User: What surface does this minibinder cover on its target, a DUF1617 domain-containing protein from Actinomycetes?

Target: MRFLLPPRHLQPTLELLEAMPLAASASRARTKLVHLLKAAYARFAEDEYDLVVHYATCHDDGTPVVDSHGMFTLKDPDTAAEFHSHHDTLLNTRVEVAGATYEQHACDILDFLKSSTMELSGCQAEAYDALYDAITETVAGGQQHP

Starting binder: QKILIPAPRAFLAKYLFKKIAKRSGGKIDFNPEDKFEKYFLLFLKQKKKSKKNLDEVFEDIYKAAKKEKEKEEKEQ

Backbone model:
């Protein structure tokens, strides 16, 4: 299975899926989806790390200096807007969520999303919509075969 | 003038895991990656649950990873 999702939605999607009450068979489909999402998030973490390294004051070994409050210092104070612009682009540029799974997986995901009675708002509602659309596109693309 | 920026969350998780790998001399390594996923969830819990600073979160994750490594070695 393969779909595209903006990284800004990865964490809210993981949170809403973990909170979603599901029957055992639907829960299995969720667990396998969660594994794919976590793998995508780990790859995104590499990209976010590289972005910070590019702008941050670093130790001699090239690792960023991060204080005990989780703050880093720009090596060039004039690059704050540039950093935020690149970070915003990174958060909004769709990334691949993909992996070997079973044939009905995308259909099972769509079914349990449609059946959900969760009340959603804010970032979780936006993430639900993004996931729903991405999975719908995957189902439609897989069925567009000769 | 110094400009301080809150470090992004996925960056912080990877930053901490690299520090743990270095501190352990490579004996505790989060590659590949199902272990990264596991300890990333632990990181999110620790940050949300308490007002611990980053050093305290690091020690909690390091202890958990070390204990898990020891358990794996005994179970083979």
């Amino acid at each position: 299975m393969r779909f595209l999702l903006p990284p800004r939605h990865l964490q809210p999607t993981l949170e809403l899926l973990e909170a979603m009450p599901l029957a055992a068979s639907a829960s299995r489909a969720r667990t396998k989806l969660v594994h794919l999402l976590k793998a995508a998030y780990a790859r995104f973490a590499e990209d976010e790390y590289d972005l910070v390294v590019h702008y941050a004051t670093c130790h001699d070994d090239g690792t960023p200096v991060v204080d005990s409050h989780g703050m880093f210092t720009l090596k060039d104070p004039d690059t704050a807007a540039e950093f935020h612009s690149h970070h915003d682009t990174l958060l909004n540029t769709r990334v691949e969520v993909a992996g070997a799974t079973y044939e009905q997986h995308a259909c099972d995901i769509l079914d349990f999303l449609k059946s959900s009675t969760m009340e959603l708002s804010g970032c979780q509602a936006e993430a639900y919509d993004a996931l729903y659309d991405a999975i719908t596109e995957t189902v439609a693309g897989g069925q567009q075969h000769p | 003038q110094k400009i301080l920026i809150p470090a992004p969350r996925a960056f912080l998780a990877k930053y901490l895991f690299k520090k743990i790998a270095k501190r352990s001399g490579g004996k505790i390594d989060f590659n590949p990656e199902d272990k990264f996923e596991k300890y990333f969830l632990l990181f999110l819990k620790q940050k949300k649950k308490s007002k611990k600073n980053l050093d305290e979160v690091f020690e909690d994750i390091y202890k958990a990873a070390k204990k898990e490594k020891e358990k794996e070695e005994k179970e083979q």

Model: It covers a helical face of the target, running from H35 to V52, and the nearby loop and strand from D61 to L74. Every structure and outcome here is computed, with no binding measurements behind it. The starting binder is the first working design.

User: Does changing the binder's I3->A and K18->P sacrifice predicted binding strength?

Model: Yes, severely, and no reliable pose emerges. I3 normally rests against the target's L74 and P77, and K18 against its Y49. Alanine offers less nonpolar surface, and proline probably disrupts the binder's first helix.

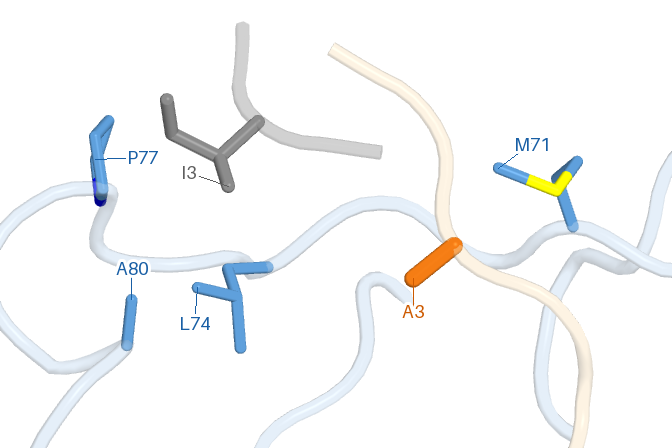
I3->A overlaid on the earlier pose near L74 and P77, with the old side chain gray, the new one orange and target residues blue. In every panel, a dashed line is a polar contact in that particular model; the text follows the consensus of the predictions, so the two can differ.

User: Is predicted binding diminished in the L41->N, L54->V mutant?

Model: No, it is about level, so the working design stays. N41 adds a hydrogen bond to the target's K38, where leucine had no steady contact. V54 preserves the packing and backbone hydrogen bond with the target's S68.

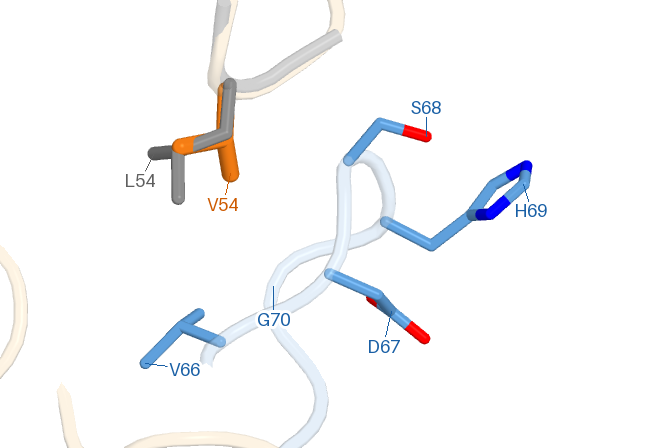
L54->V beside the target loop from V66 to G70.

User: Would F36->Y with F40->L likely compromise the binder's hold?

Model: Unlikely; the predicted hold tightens, and this mutant becomes the working design. Y36 keeps the target's A42, adds A45 and hydrogen-bonds to E46, while L40 still lies against Y41. Tyrosine's hydroxyl may suit this acidic neighbor, though either change could be responsible.

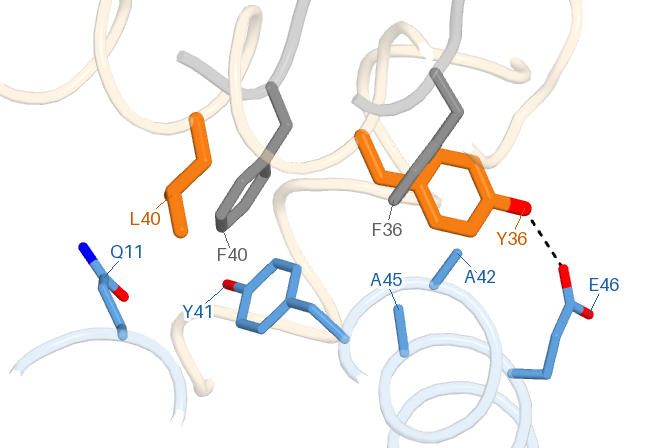
F36->Y and F40->L with the target's Y41, A42, A45 and E46.

User: Do I3->T and R9->I sacrifice strength?

Model: Yes, predicted strength falls. T3 keeps the backbone hydrogen bond to the target's L74 but stops packing against it, perhaps being too small and polar. Position 9 only grazes the target either way. Distant contacts with the target's A39 and S68 also disappear.

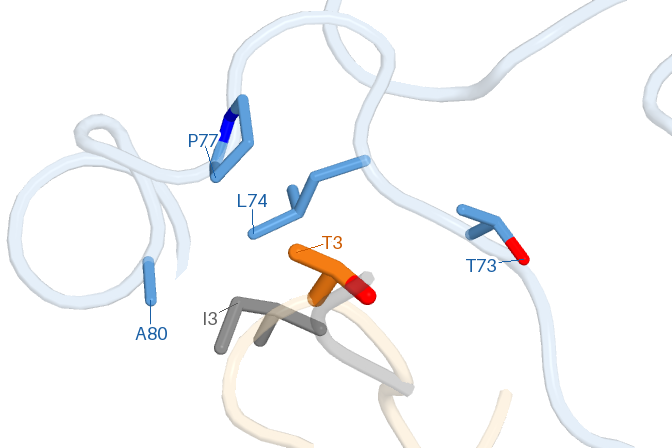
I3->T near the target's L74 and P77.

User: Is binding diminished with A7->D and P8->N?

Model: Yes, greatly in the prediction, and the binder shifts. D7 loses the backbone hydrogen bond to the target's G70. N8 hydrogen-bonds to E48 but gives up proline's packing on the target's E48, V52 and H87. The binder's Q1 replaces I3 in pairing with the target's L74. This turn into the first helix seems to position the binder.

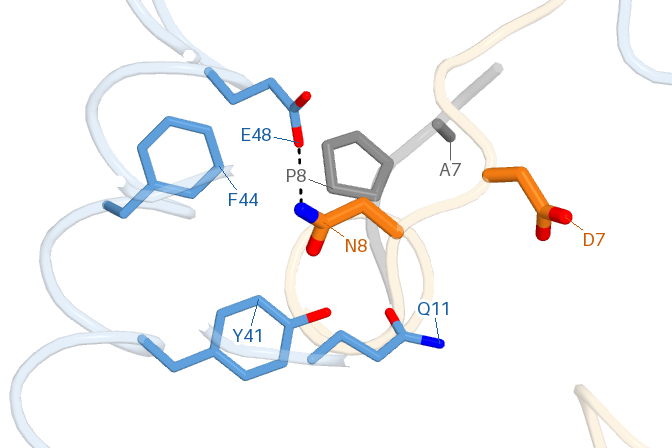
A7->D and P8->N near the target's Q11 and E48, with the old binder overlaid on the new pose.

User: Would P6->L with R9->K compromise the hold?

Model: Yes, a large loss is predicted. P6 sits against the target's M71, which leucine merely brushes, and the binder's I3 loses its grip on the target's L74. K9 stays peripheral, like arginine. Proline's rigidity may keep this short strand aligned.

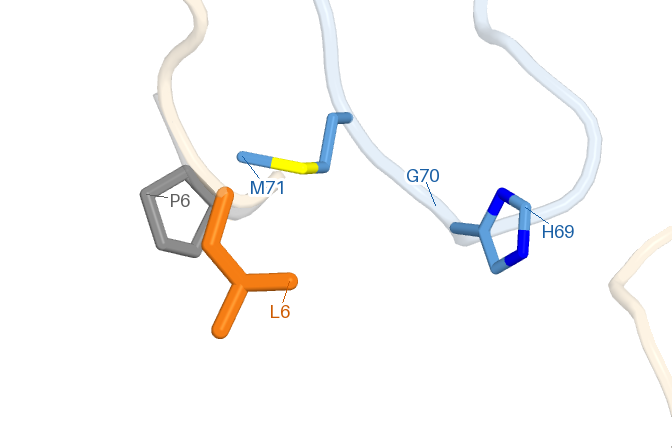
P6->L beside the target's H69, G70 and M71.

User: Do K22->R and L54->K sacrifice strength?

Model: Yes, modelled strength drops. R22 retains the salt bridge to the target's D61, but K54 loses the packing on V66 and the backbone bond to S68. That loop may prefer a nonpolar partner. Elsewhere, new hydrogen bonds form, while the binder's K14 loses a salt bridge to the target's E46.

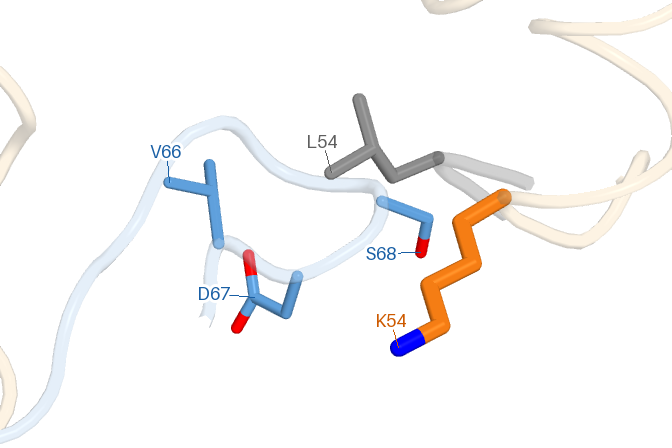
L54->K near the target's V66, D67 and S68, with the old binder overlaid on the new pose.

User: Is binding diminished in the I3->Y, K18->S mutant?

Model: Yes, it is predicted to weaken. Y3 keeps isoleucine's contacts with the target's L74 and P77, whereas S18 loses Y49. Lysine's long carbon chain can lie along an aromatic ring that serine probably cannot reach.

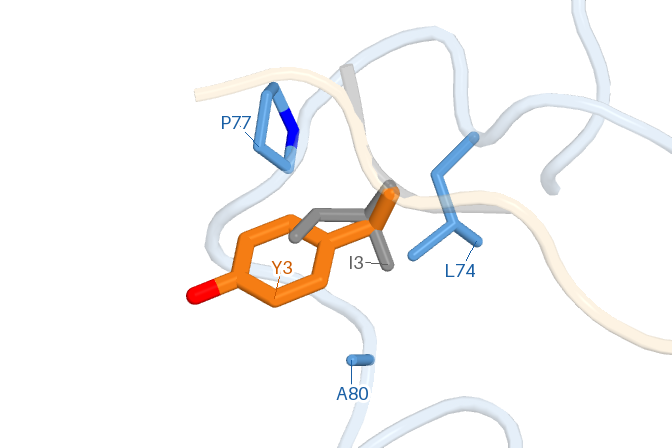
I3->Y with the target's L74, P77 and A80.

User: Would A7->Y with A10->W compromise the hold?

Model: Yes, heavily; the prediction finds no dependable pose. A7 bonds through its backbone to the target's G70, and A10 nestles among the target's Y41, F44, A45 and E48. There is probably too little room for large rings.

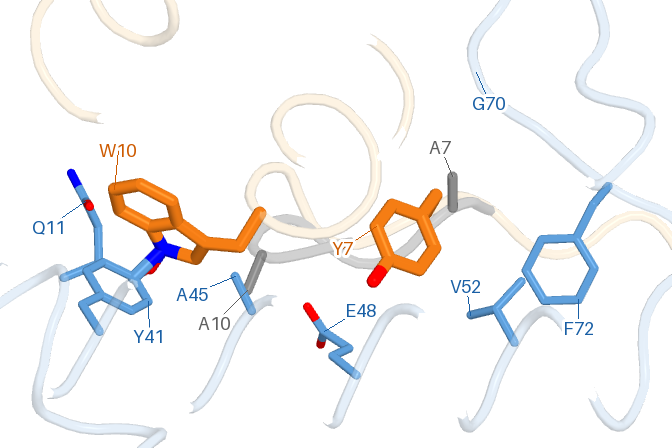
A7->Y and A10->W among the target's Y41, A45, E48 and G70.

User: Do K14->W and K22->R sacrifice strength?

Model: Yes, computed strength declines. W14 lies against the target's A45, E46 and Y49 but cannot form lysine's salt bridge with E46, so charge may matter more than bulk here. R22 still pairs with the target's D61, though it appears in an earlier weaker mutant too and cannot be cleared.

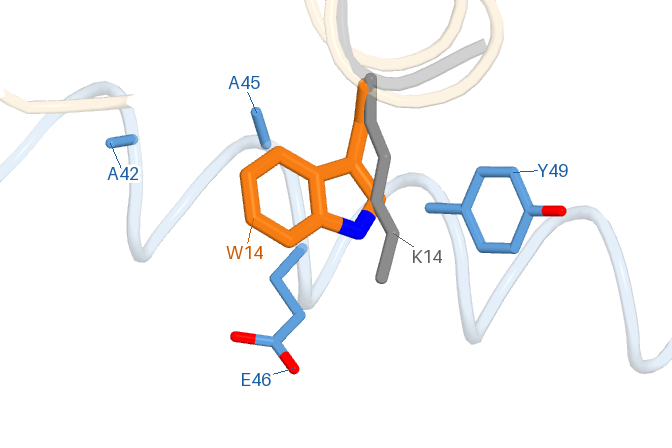
K14->W facing the target's A45, E46 and Y49.

User: Is binding diminished with P8->L and K14->Y?

Model: Yes, predicted binding falls sharply, and the binder's placement becomes uncertain. The mutant removes both the proline fitted against the target's E48, V52 and H87 and the charge paired with its E46. Leucine may not reproduce proline's compact, rigid shape.

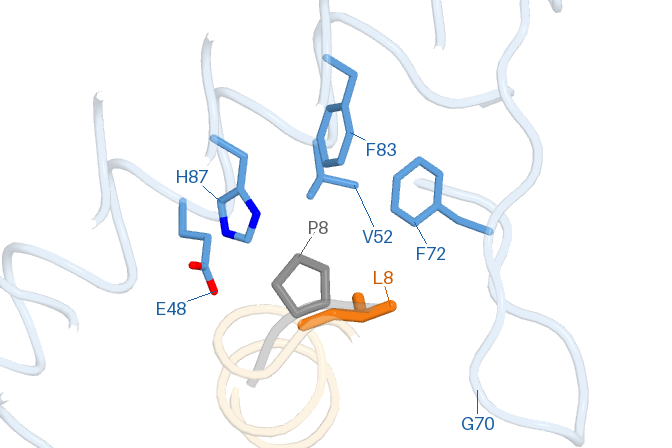
P8->L overlaid on the earlier pose near the target's E48, V52 and H87.

User: Would F11->D with L54->F compromise the hold?

Model: Yes, the predicted hold is far poorer, with no trustworthy pose. F11 bridges the target's helix at E48, Y49 and V52 and its loop at P64 and V66. Aspartate would put a negative charge in that largely nonpolar site, beside E48. F54 might also crowd the target's V66 and S68.

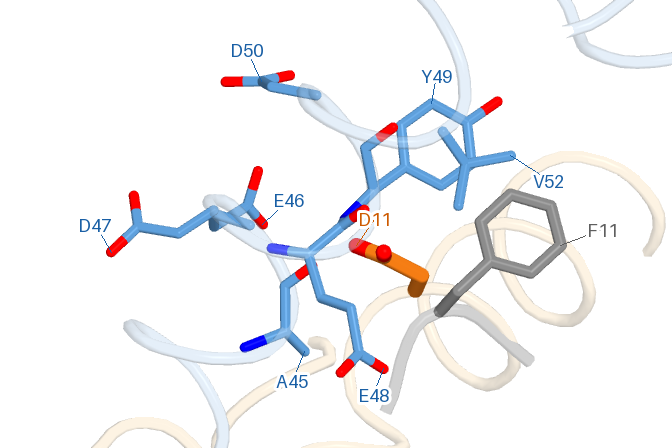
F11->D overlaid on the earlier pose near the target's E48, Y49 and V52.

User: Do I3->V and N53->G sacrifice strength?

Model: Yes, predicted strength is lower. V3 retains its contacts with the target's L74 and P77, while G53 largely lets go of S68. Glycine may also loosen the binder's loop.

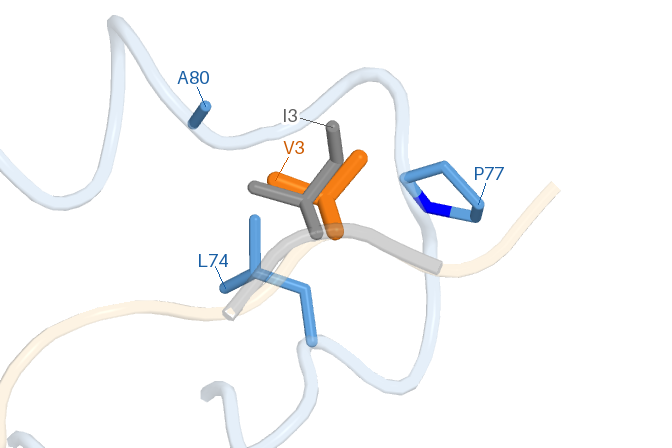
I3->V beside the target's L74, P77 and A80.

User: Is binding diminished in the L4->F, A13->M mutant?

Model: No, predicted binding is essentially unchanged, and neither change is kept. F4 covers the target's M71 and T73 as leucine does. M13 reaches the target's Y41, and small contacts with its Q11 and K38 appear, without evident benefit.

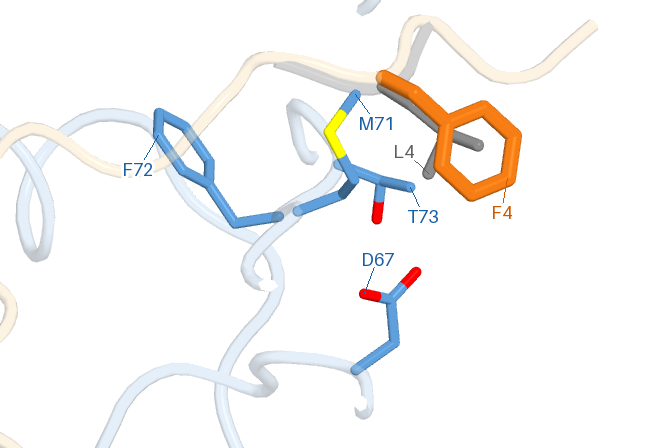
L4->F over the target's M71 and T73.

User: Would L4->I with R9->L compromise the hold?

Model: Unlikely; the modelled hold stays about the same, as does the working design. I4 keeps the target's M71 but loses T73, while L9 settles against Q11. Both positions seem tolerant.

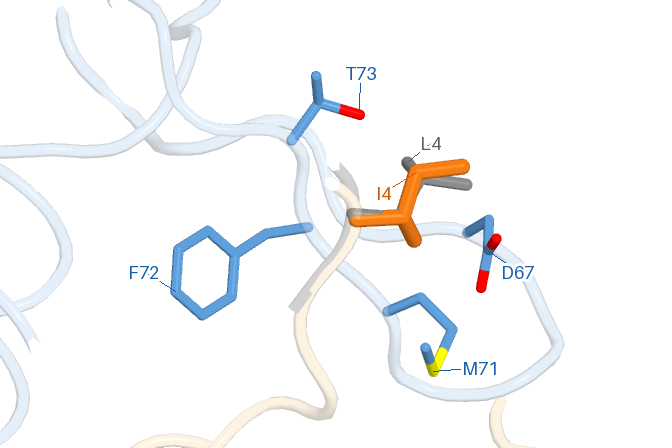
L4->I next to the target's M71 and T73.

User: Do L4->N and L41->D sacrifice strength?

Model: No, predicted strength improves, making this the working design. N4 stays against the target's M71 and adds a hydrogen bond to T73. D41, in the second helix, forms a salt bridge with the target's K38, where leucine only skimmed Q11 and E15. Both changes supply polar partners, but their shares cannot be separated.

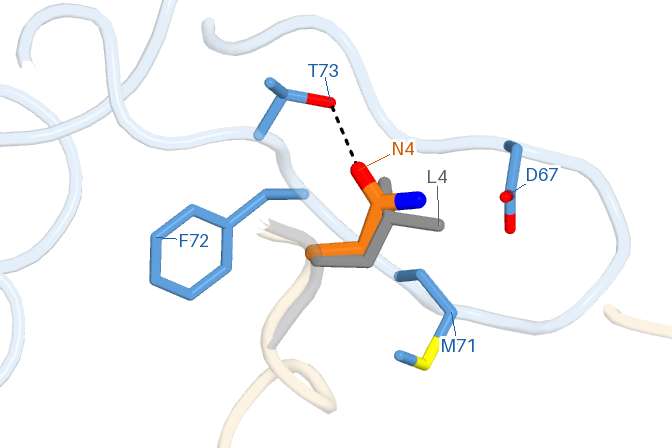
N4 from the L4->N change with the target's M71, F72 and T73.

User: Is binding diminished with A10->G and Y36->F?

Model: Yes, it is computed to be weaker. G10 keeps the backbone bond to the target's E48 but loses the packing on Y41, F44 and A45, so alanine's methyl probably fills a small hollow. Position 36 touches only the target's A42 before and after, leaving its role unclear.

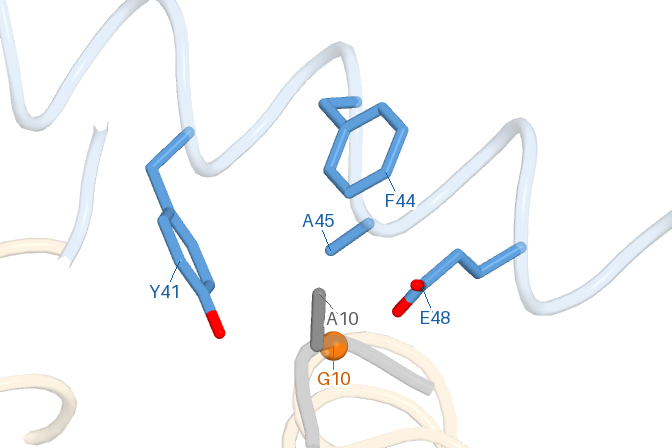
A10->G facing the target's Y41, F44, A45 and E48.

User: Would E37->R with L40->F compromise the hold?

Model: Yes, the predicted hold weakens. R37 loses the hydrogen bond to the target's H35 and brings positive charge near K38, which may repel it. F40 keeps the target's Y41 but loses K38. A new salt bridge from the binder's R9 to the target's E15 apparently does not compensate.

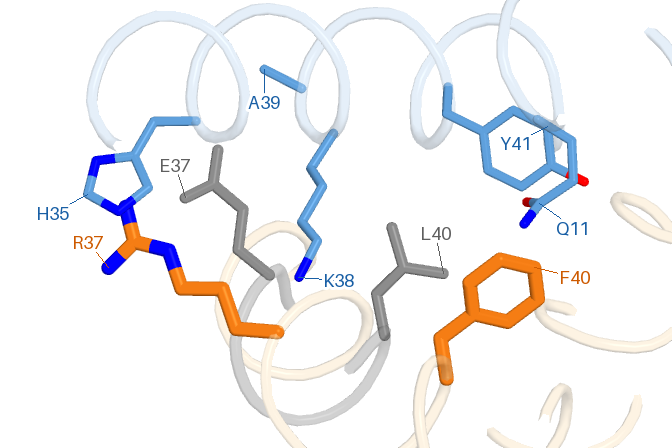
E37->R and L40->F near the target's H35, K38 and Y41.

User: Which design comes out best?

Model: The one carrying L4->N, F36->Y, F40->L and L41->D, which has a confidently modelled interface and better predicted binding than the start.

Final binder: QKINIPAPRAFLAKYLFKKIAKRSGGKIDFNPEDKYEKYLDLFLKQKKKSKKNLDEVFEDIYKAAKKEKEKEEKEQ

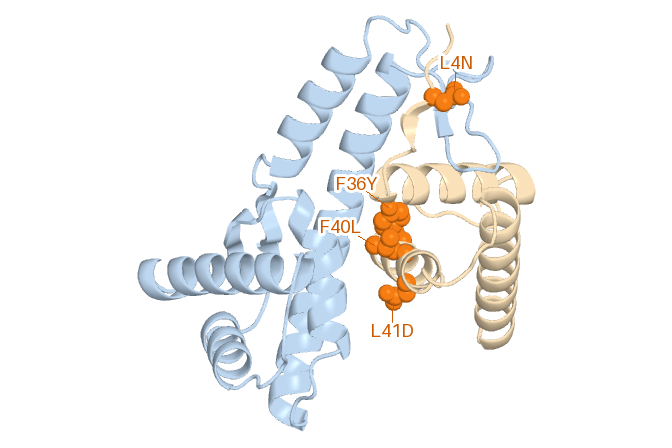
The final complex, with the target pale blue, the binder pale orange and the changed side chains as orange spheres.

User: What does this target want from a binder?

Model: The predictions favor backbone pairing of the binder's I3, I5 and A7 with the target's L74, F72 and G70, with prolines at binder positions 6 and 8. They favor a small methyl at 10, an aromatic ring at 11 and medium nonpolar side chains at 3 and 54.

Around that core, they favor lysines at binder positions 14, 18 and 22, facing the target's E46, Y49 and D61, and acidic residues at 37 and 41, near its H35 and K38. Asparagine at 4, tyrosine at 36 and leucine at 40 complete the preferred set.

They disfavor replacing either proline, adding bulk at 7 or 10, burying charge at 11, and placing proline within the first helix or positive charge beside the target's K38. All changes come in pairs, so each single-position preference remains an inference.